The starting design is an antibody Fv that sits across a helical patch and the adjoining loops of its target, the protein with UniProt accession Q9V1V9. All structures and binding effects described here are model predictions, not experimental measurements.

Target: MSFVVIITGIPGVGKSTITRLALQRTKAKFKLINFGDLMFEEAVKAGLVNHRDEMRKLPLEIQRDLQMKVAKKISEMARQQPILLDTHATIKTPHGYLLGLPYEVIKTLNPNFIVIIEATPSEILGRRLRDLKRDRDVETEEQIQRHQDLNRAAAIAYAMHSNALIKIIENHEDKGLEEAVNELVEILDLAVKEYA

Starting design: VH: QVQLVQSGAEVKKPGASVKVSCETSGYTFTSYGISWVRQAPGHGLEWMGWISAYNGNTNYAQKLQGRVTMTTDTSTSTAYMELRSLRSDDTAVYYCARDRFYYYGMDVWGQGTLVTVSS VL: DIQMTQSPSSVSASVGDRVTITCRASQGISSWLAWFQHKPGKAPKLLIYAASSLQSGVPSRFSGSGSGTDFTLTISSLQPEDFATYYCQQADSFPWTFGQGTRLEIK

The two are predicted to dock like this:
Amino acid sequence: MSFVVIITGIPGVGKSTITRLALQRTKAKFKLINFGDLMFEEAVKAGLVNHRDEMRKLPLEIQRDLQMKVAKKISEMARQQPILLDTHATIKTPHGYLLGLPYEVIKTLNPNFIVIIEATPSEILGRRLRDLKRDRDVETEEQIQRHQDLNRAAAIAYAMHSNALIKIIENHEDKGLEEAVNELVEILDLAVKEYA
Amino acid sequence: QVQLVQSGAEVKKPGASVKVSCETSGYTFTSYGISWVRQAPGHGLEWMGWISAYNGNTNYAQKLQGRVTMTTDTSTSTAYMELRSLRSDDTAVYYCARDRFYYYGMDVWGQGTLVTVSS
Amino acid sequence: DIQMTQSPSSVSASVGDRVTITCRASQGISSWLAWFQHKPGKAPKLLIYAASSLQSGVPSRFSGSGSGTDFTLTISSLQPEDFATYYCQQADSFPWTFGQGTRLEIK
């Protein structure tokens, strides 16, 4: 009936490259959706914000309402086409981390898979340094590992509240990219039977 | 306990303006919006518009564009609705409601303010 | 604007009866529909939000169902306090719109 794949990973794991290549190769016609982009679109339509940087300043209750609107919209789209949903597993706040997908949102999305893209802390650090000319707020490898651990923990919590299977895909340097893309393609190709 | 308390009944002549107040308590005023809804005698509920208490942004029913202004005062946690160029068919009970937006709806309402427009 | 059409316009029923009221949207509104109860001299009262979620403090004899364009409010066993006018309201996109109302009267 519907097929929803959540894909997550901390910055520097190569998620966008893997996603782009997998979508080019899969037999299924997935719609790629960024949860935050839809959140912003709905907030603009409602007159709540004019610029994306205002999204973080919205009261939590308004953010939760927008999350529910977006989740329902994605669920309806998923009835017509398989969805690859790019989202953050956690959101940092001044008082701790907020799970990016509260229980009600996960229940509404009802994902089939939660795919976690990971790499070693040294690989992630290396990629972040190559992507930035200069980084004044450099995370250590230990901090990067804590980020990945928390991201994985959040994904597991989402899976406990849904029927989703968890798949961890390692994106190692050298030959690991092709293996990671192939692993994602295998998951995405499962959607073919749901939409004939 | 969440409460919305509206200003008292008003009698106006055609062409005048009315401004109804809606004083809120029991919740964080800037976390939600306020919708205004009216009911003319013998008619159903008619949504008039909405205002965000967070940033003052509004959305008005097309029928009322140009005649209605909704405002808030965060220092007093109060919403206001002003309707100008009154006509006899504006005679109605006017309600404010806390509007939790798409999902949770208009969950707490004021007691209503009767506005009578007569010559 | 999204037009909401309720049916029937009125219904006459006895205490203990099961009553069903329907609401149709002029376009798809997903599940963004609320039901309100309105009695003369009182403010409207939210019964159901998001098509099927029961508002806190509302008796379980009230239930809502539907998605897309067709929605239903059901009262499983009428009580004397349930005689009122009932409204559906869409909250999918501004402007919010109400149905014309369904008057539930004692037989």
């Amino acid at each position: 009936m519907s097929f929803v794949v959540i894909i997550t990973g901390i910055p520097g794991v190569g998620k966008s490259t893997i996603t782009r290549l997998a979508l080019q190769r899969t037999k299924a016609k997935f719609k790629l959706i960024n949860f935050g982009d839809l959140m912003f679109e709905e907030a603009v339509k409602a007159g709540l914000v004019n610029h994306r940087d205002e999204m973080r300043k919205l009261p939590l209750e308004i953010q939760r309402d927008l999350q529910m609107k977006v989740a329902k919209k994605i669920s309806e789209m998923a009835r017509q086409q398989p969805i690859l949903l790019d989202t953050h597993a956690t959101i940092k706040t001044p008082h701790g981390y907020l799970l990016g997908l509260p229980y009600e949102v996960i229940k509404t999305l009802n994902p089939n898979f939660i795919v976690i893209i990971e790499a070693t802390p040294s690989e992630i650090l290396g990629r972040r340094l190559r992507d930035l000319k200069r980084d004044r707020d450099v995370e250590t490898e230990e901090q990067i590992q804590r980020h990945q651990d928390l991201n994985r923990a959040a994904a597991i919590a989402y899976a406990m509240h849904s029927n989703a299977l968890i798949k961890i895909i390692e994106n190692h340097e050298d030959k690991g990219l092709e293996e990671a893309v192939n692993e994602l393609v295998e998951i995405l190709d499962l959607a073919v039977k749901e939409y004939a | 306990q969440v409460q919305l308390v509206q200003s008292g009944a008003e009698v106006k002549k055609p062409g005048a303006s009315v401004k109804v107040s809606c004083e809120t308590s029991g919740y964080t005023f800037t976390s939600y919006g306020i919708s205004w809804v009216r009911q003319a005698p013998g008619h159903g509920l008619e949504w008039m518009g909405w205002i965000s208490a967070y940033n003052g942004n509004t959305n008005y029913a097309q029928k009322l564009q140009g005649r209605v202004t909704m405002t808030t005062d965060t220092s007093t946690s109060t919403a206001y609705m002003e309707l100008r160029s009154l006509r006899s068919d504006d005679t109605a009970v006017y309600y404010c409601a806390r509007d939790r937006f798409y999902y949770y709806g208009m969950d707490v309402w004021g007691q209503g303010t009767l506005v009578t427009v007569s010559s | 604007d999204i037009q909401m059409t309720q049916s029937p316009s009125s219904v006459s029923a006895s205490v203990g009866d099961r009553v069903t009221i329907t609401c149709r949207a002029s376009q798809g509104i997903s599940s963004w529909l609320a039901w309100f109860q309105h009695k003369p001299g009182k403010a409207p009262k939210l019964l159901i939000y998001a098509a099927s979620s029961l508002q806190s403090g509302v008796p379980s004899r009230f239930s809502g169902s539907g998605s897309g364009t067709d929605f239903t409010l059901t009262i499983s066993s009428l009580q004397p306090e349930d005689f009122a006018t009932y409204y559906c309201q869409q909250a999918d996109s501004f402007p919010w719109t109400f149905g014309q109302g369904t008057r539930l009267e004692i037989k």

Numbering is sequential along each chain, and residues without a heavy-chain or light-chain label belong to the target. CDR-H2 meets the target loops around Leu48 and Pro59. CDR-H3 lies against the helix bearing Glu61, Asp65 and Lys69, and the light chain continues along it to Lys72 and Glu76.

## Variant 1

Heavy-chain S52T adds a methyl group to a CDR-H2 serine that has no consistent target contact. The mutation is probably deleterious in silico. The model cannot place the variant reliably, so no contacts explain the result.

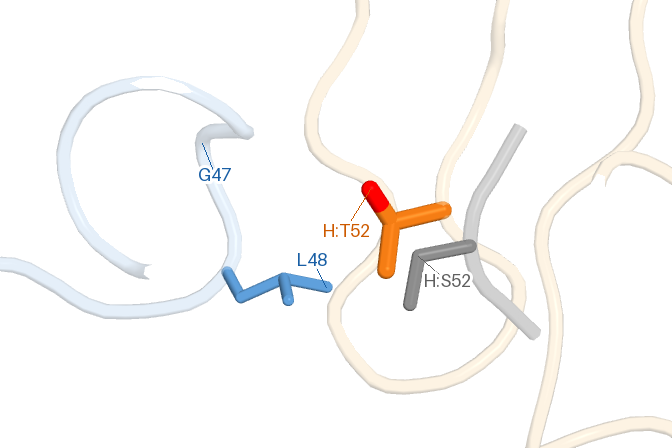
Heavy-chain S52T near Gly47 and Leu48, with the old side chain gray, the new one orange and target residues blue. Only one of the repeated predictions is pictured each time, with dashes for its possible hydrogen bonds; some don't hold up in repeat predictions, and the text doesn't count them.

## Variant 2

Heavy-chain N57R replaces a CDR-H2 asparagine that rests against Gly47 and hydrogen-bonds to its backbone. The variant is predicted to bind more tightly and becomes the best design so far.

The arginine lies along Leu48 and Val49, hydrogen-bonds to the Leu48 backbone and to Asn50, and forms a salt bridge with Glu54. Its length probably lets it cover the loop while bringing a positive charge to the acid beyond. Heavy-chain Ser31 also gains a hydrogen bond to Glu61.

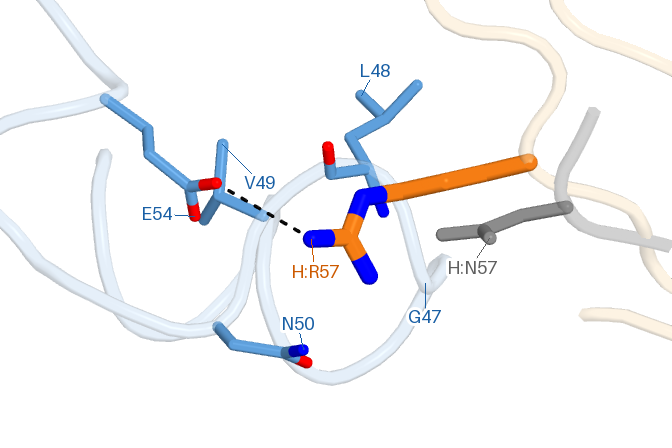
Heavy-chain N57R with Gly47 through Asn50 and Glu54.

## Variant 3

Heavy-chain G33A/R57N is combined with light-chain W96Y. Of the replaced residues, only the arginine steadily engages the target, at Leu48 through Asn50 and Glu54. The variant is far less likely to bind, by the model, and has no dependable pose. Losing the arginine may contribute, but its effect is not isolated.

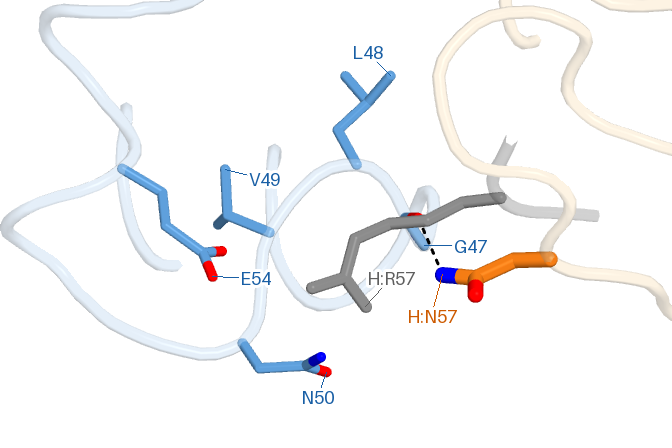
Heavy-chain R57N beside Leu48, Asn50 and Glu54.

## Variant 4

Heavy-chain R57N/F101I with light-chain W96Y again removes the arginine and the noncontacting tryptophan, along with a CDR-H3 phenylalanine that touches Ala46, Leu48 and Asp65. The combination is predicted to be strongly deleterious. A β-branched isoleucine might fit this site poorly, although there is no reliable structure to show it.

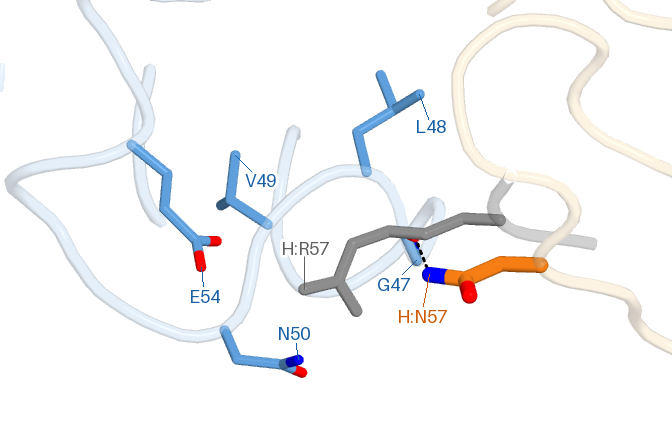
Heavy-chain R57N against the Gly47 to Asn50 loop and Glu54.

## Variant 5

In heavy-chain Y54W/R57N with light-chain W96Y, the same two mutations accompany enlargement of a CDR-H2 tyrosine. That tyrosine lies against Lys57, Leu58 and Pro59 and hydrogen-bonds to the Lys57 backbone. The variant underperforms by a wide margin in silico. Its placement is uncertain, leaving the cause unresolved.

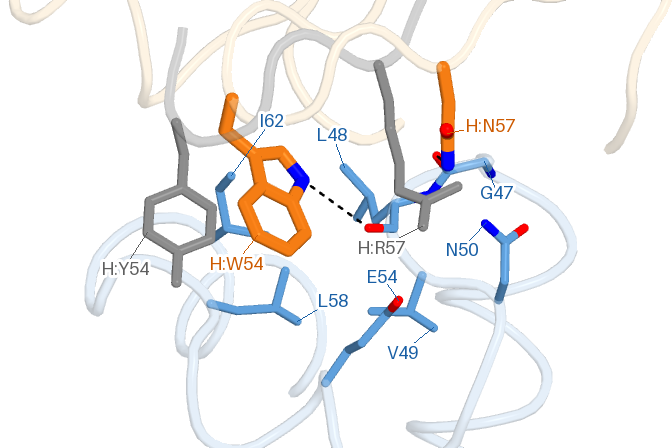
Heavy-chain Y54W/R57N with Leu48, Glu54, Leu58 and Ile62.

## Variant 6

Heavy-chain R57N/F101Y with light-chain W96Y repeats the shared pair and adds a hydroxyl to the ring facing Ala46, Leu48 and Asp65. Predicted binding is much weaker, and no credible pose emerges. Burying a hydroxyl could be costly, but the shared mutations could equally be responsible.

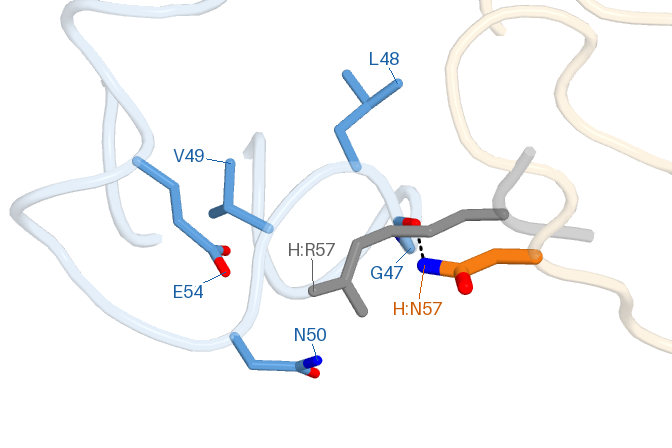
Heavy-chain R57N near Val49, Asn50 and Glu54.

## Variant 7

Heavy-chain R57N now accompanies light-chain A91Y/W96Y. The arginine reaches from Leu48 to Glu54, whereas in CDR-L3 the alanine only grazes Lys69 and the tryptophan makes no lasting contact. The variant slightly outperforms variant 2 in silico, and all three mutations are carried forward.

Heavy-chain Asn57 and Asn55 hydrogen-bond to the Gly47 backbone, heavy-chain Arg100 gains a salt bridge with Asp65, and heavy-chain Tyr102 meets Ala46 but loses its backbone bond to Asp65. Heavy-chain Trp50 and Asn55 let go of Leu48. Neither new tyrosine steadily touches the target, so any compensation for the lost arginine is presumably indirect, perhaps through loop packing.

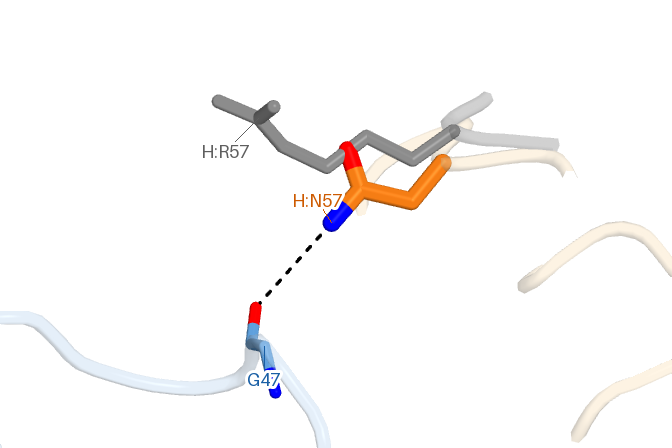
Heavy-chain R57N near Gly47, with the previous binder superposed on the new pose.

## Variant 8

Heavy-chain D99E/R100P is paired with light-chain Y91A. The CDR-H3 arginine forms a salt bridge with Asp65, while the other two residues lack stable target contacts. The modelled interface deteriorates sharply, with no well-defined pose. Proline removes the charge and may distort the loop, though the other mutations may also matter.

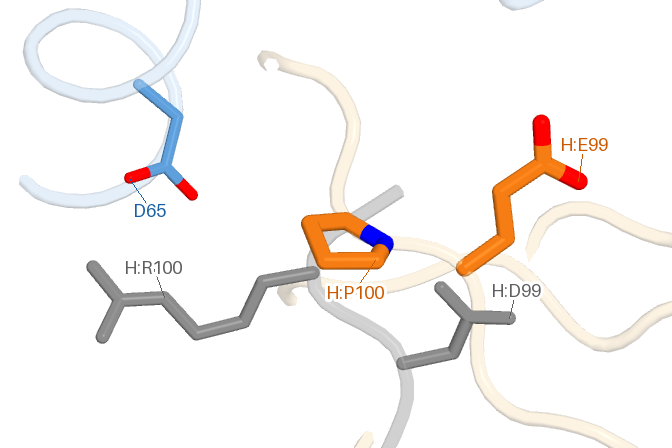
Heavy-chain D99E/R100P beside Asp65.

## Variant 9

Heavy-chain Y104R with light-chain Y91A replaces two tyrosines, the first resting on Asp65 and the second without a regular target partner. The model finds this variant much less likely to bind and cannot place it with confidence. A positive charge near Asp65 apparently does not make up for removing both rings.

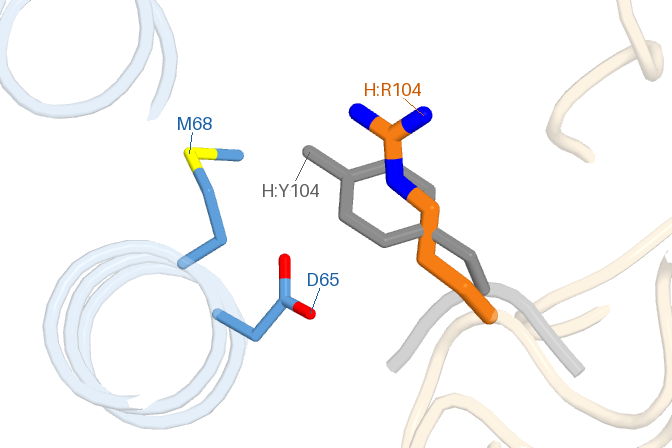
Heavy-chain Y104R with Asp65 and Met68.

## Variant 10

Light-chain Y91H alone exchanges the noncontacting tyrosine for a smaller, more polar ring. It is predicted to be highly deleterious, and the pose is unresolved. This isolated change suggests that the tyrosine supports the binding loops in this design in a way histidine cannot.

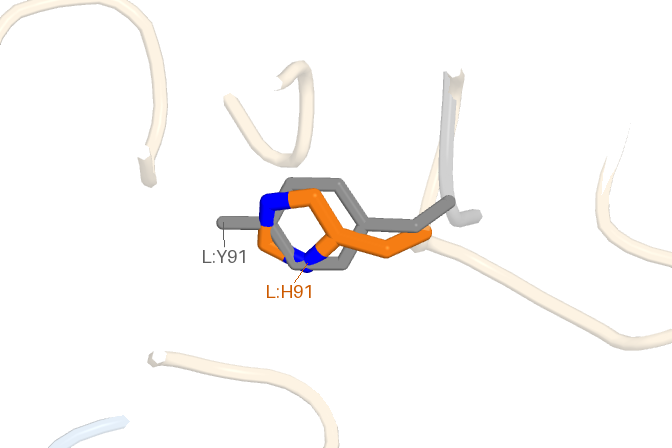
Light-chain Y91H, with no target residue near enough to draw.

## Variant 11

Heavy-chain S31N alters a CDR-H1 serine that touches and hydrogen-bonds to Glu61, while light-chain Y91A again removes the noncontacting tyrosine. The variant is predicted to bind far more weakly, leaving variant 7 the best design so far. Without a trustworthy pose, disruption at Glu61 cannot be separated from loss of internal support.

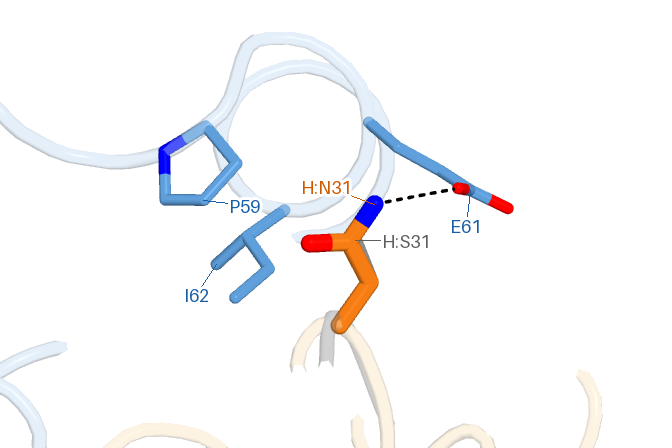
Heavy-chain S31N with Pro59, Glu61 and Ile62.

## Variant 12

Heavy-chain G33L/S52T/F101L is combined with light-chain S31Y/Y91A. Beforehand, heavy-chain Phe101 only brushes Lys69, light-chain Ser31 hydrogen-bonds to Glu76, and the rest have no persistent contacts. The modelled interface improves, and all five mutations are kept.

The pose shifts. Heavy-chain Leu33 meets Ile62, heavy-chain Leu101 lies against Asp65 and Leu66, and light-chain Tyr31 rests on Lys72. Heavy-chain Thr52 and light-chain Ala91 only skim Leu48 and Lys69, respectively. Heavy-chain Trp50 regains Leu48, and heavy-chain Asn57 and Asn59 bond to the Leu48 and Ala46 backbones. Contacts from heavy-chain Ser31, Tyr54 and Asn55 to Glu61, Ile62 and Gly47, respectively, are lost.

Better nonpolar packing along the helix plausibly explains the gain, but no single mutation can be credited. Heavy-chain S52T and light-chain Y91A both appear in earlier, poorer variants, so their effects may depend on context.

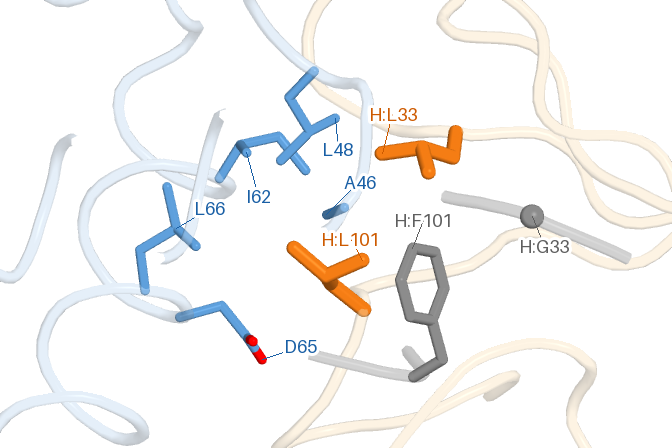
Heavy-chain G33L/F101L with Ala46, Leu48, Ile62, Asp65 and Leu66.

## Variant 13

Heavy-chain N57R is made in the shifted pose, where the asparagine hydrogen-bonds to the Leu48 backbone. The mutation is predicted to be beneficial and is retained. Arginine preserves that bond and recovers its other contacts with Leu48, Val49, Asn50 and Glu54. A gain in two different backgrounds argues for a good local fit.

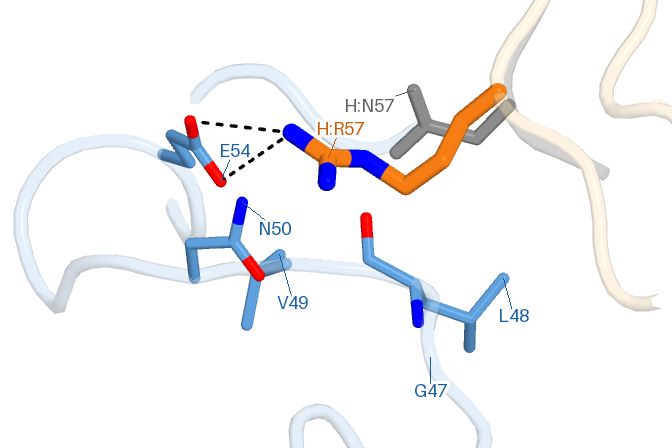
Heavy-chain N57R alongside Leu48, Val49, Asn50 and Glu54.

## Variant 14

Heavy-chain Y54F removes the hydroxyl from a ring lying on Leu58 and Pro59, and light-chain A50D puts an acid at a CDR-L2 position with no steady contact. The variant underperforms in silico and is not kept.

The phenylalanine holds both contacts and adds Ile62, while the aspartate forms a salt bridge with Lys72. Heavy-chain Leu101, Tyr102 and Tyr104 gain Leu48, Ala46 and Glu104, respectively. However, light-chain Tyr31 loses Lys72 and light-chain Trp32 loses Met68. The lost aromatic packing may outweigh the additions, although neither mutation is tested alone.

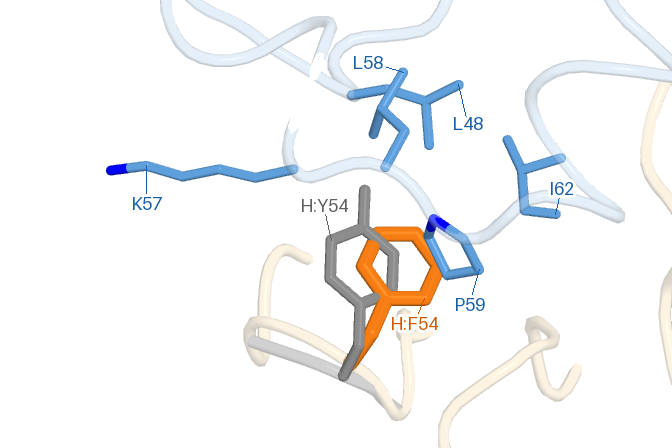
Heavy-chain Y54F with Lys57, Leu58, Pro59 and Ile62.

## The resulting interface

Variant 13 is the best design overall and is predicted to bind far more tightly than the start. It carries heavy-chain G33L/S52T/N57R/F101L and light-chain S31Y/W96Y.

Final design: VH: QVQLVQSGAEVKKPGASVKVSCETSGYTFTSYLISWVRQAPGHGLEWMGWITAYNGRTNYAQKLQGRVTMTTDTSTSTAYMELRSLRSDDTAVYYCARDRLYYYGMDVWGQGTLVTVSS VL: DIQMTQSPSSVSASVGDRVTITCRASQGISYWLAWFQHKPGKAPKLLIYAASSLQSGVPSRFSGSGSGTDFTLTISSLQPEDFATYYCQQADSFPYTFGQGTRLEIK

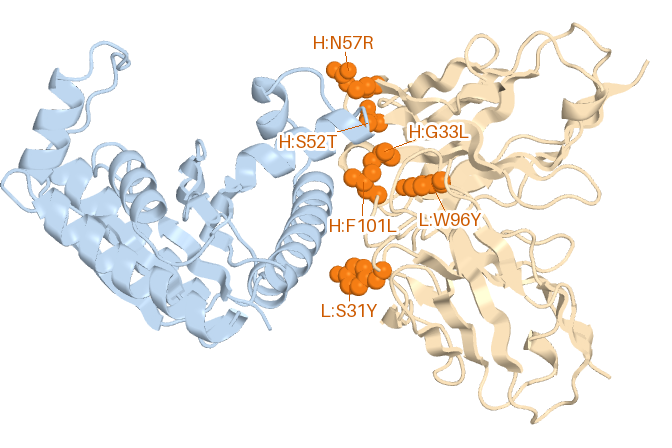
The final complex, with the target pale blue, the binder pale orange and side chains that differ from the start as orange spheres.

The predictions most clearly favor a long, positive side chain at heavy-chain position 57, where arginine follows the Leu48 loop to Glu54. Nearby, heavy-chain Trp50 and Tyr54 cover Ala46, Leu48, Leu58 and Pro59, and heavy-chain Asn59 bonds to the Ala46 backbone.

Along the helix, they favor leucines at heavy-chain positions 33 and 101 against Ile62 and Leu66, with an aromatic ring at light-chain position 31 against Lys72, though these are supported only as a group. The backbones of heavy-chain Tyr102 and Tyr103 hold Asp65, and light-chain Trp32 spans Met68, Lys69 and Lys72. Light-chain Asp92 and Ser30 supply polar partners for Lys69 and Glu76.

The predictions argue against trading light-chain aromatic packing for an extra salt bridge, and against combinations that remove heavy-chain Arg100 or Tyr104. They also caution against treating noncontacting residues as free to change, since light-chain position 91 is highly sensitive in one background yet accepts alanine in another.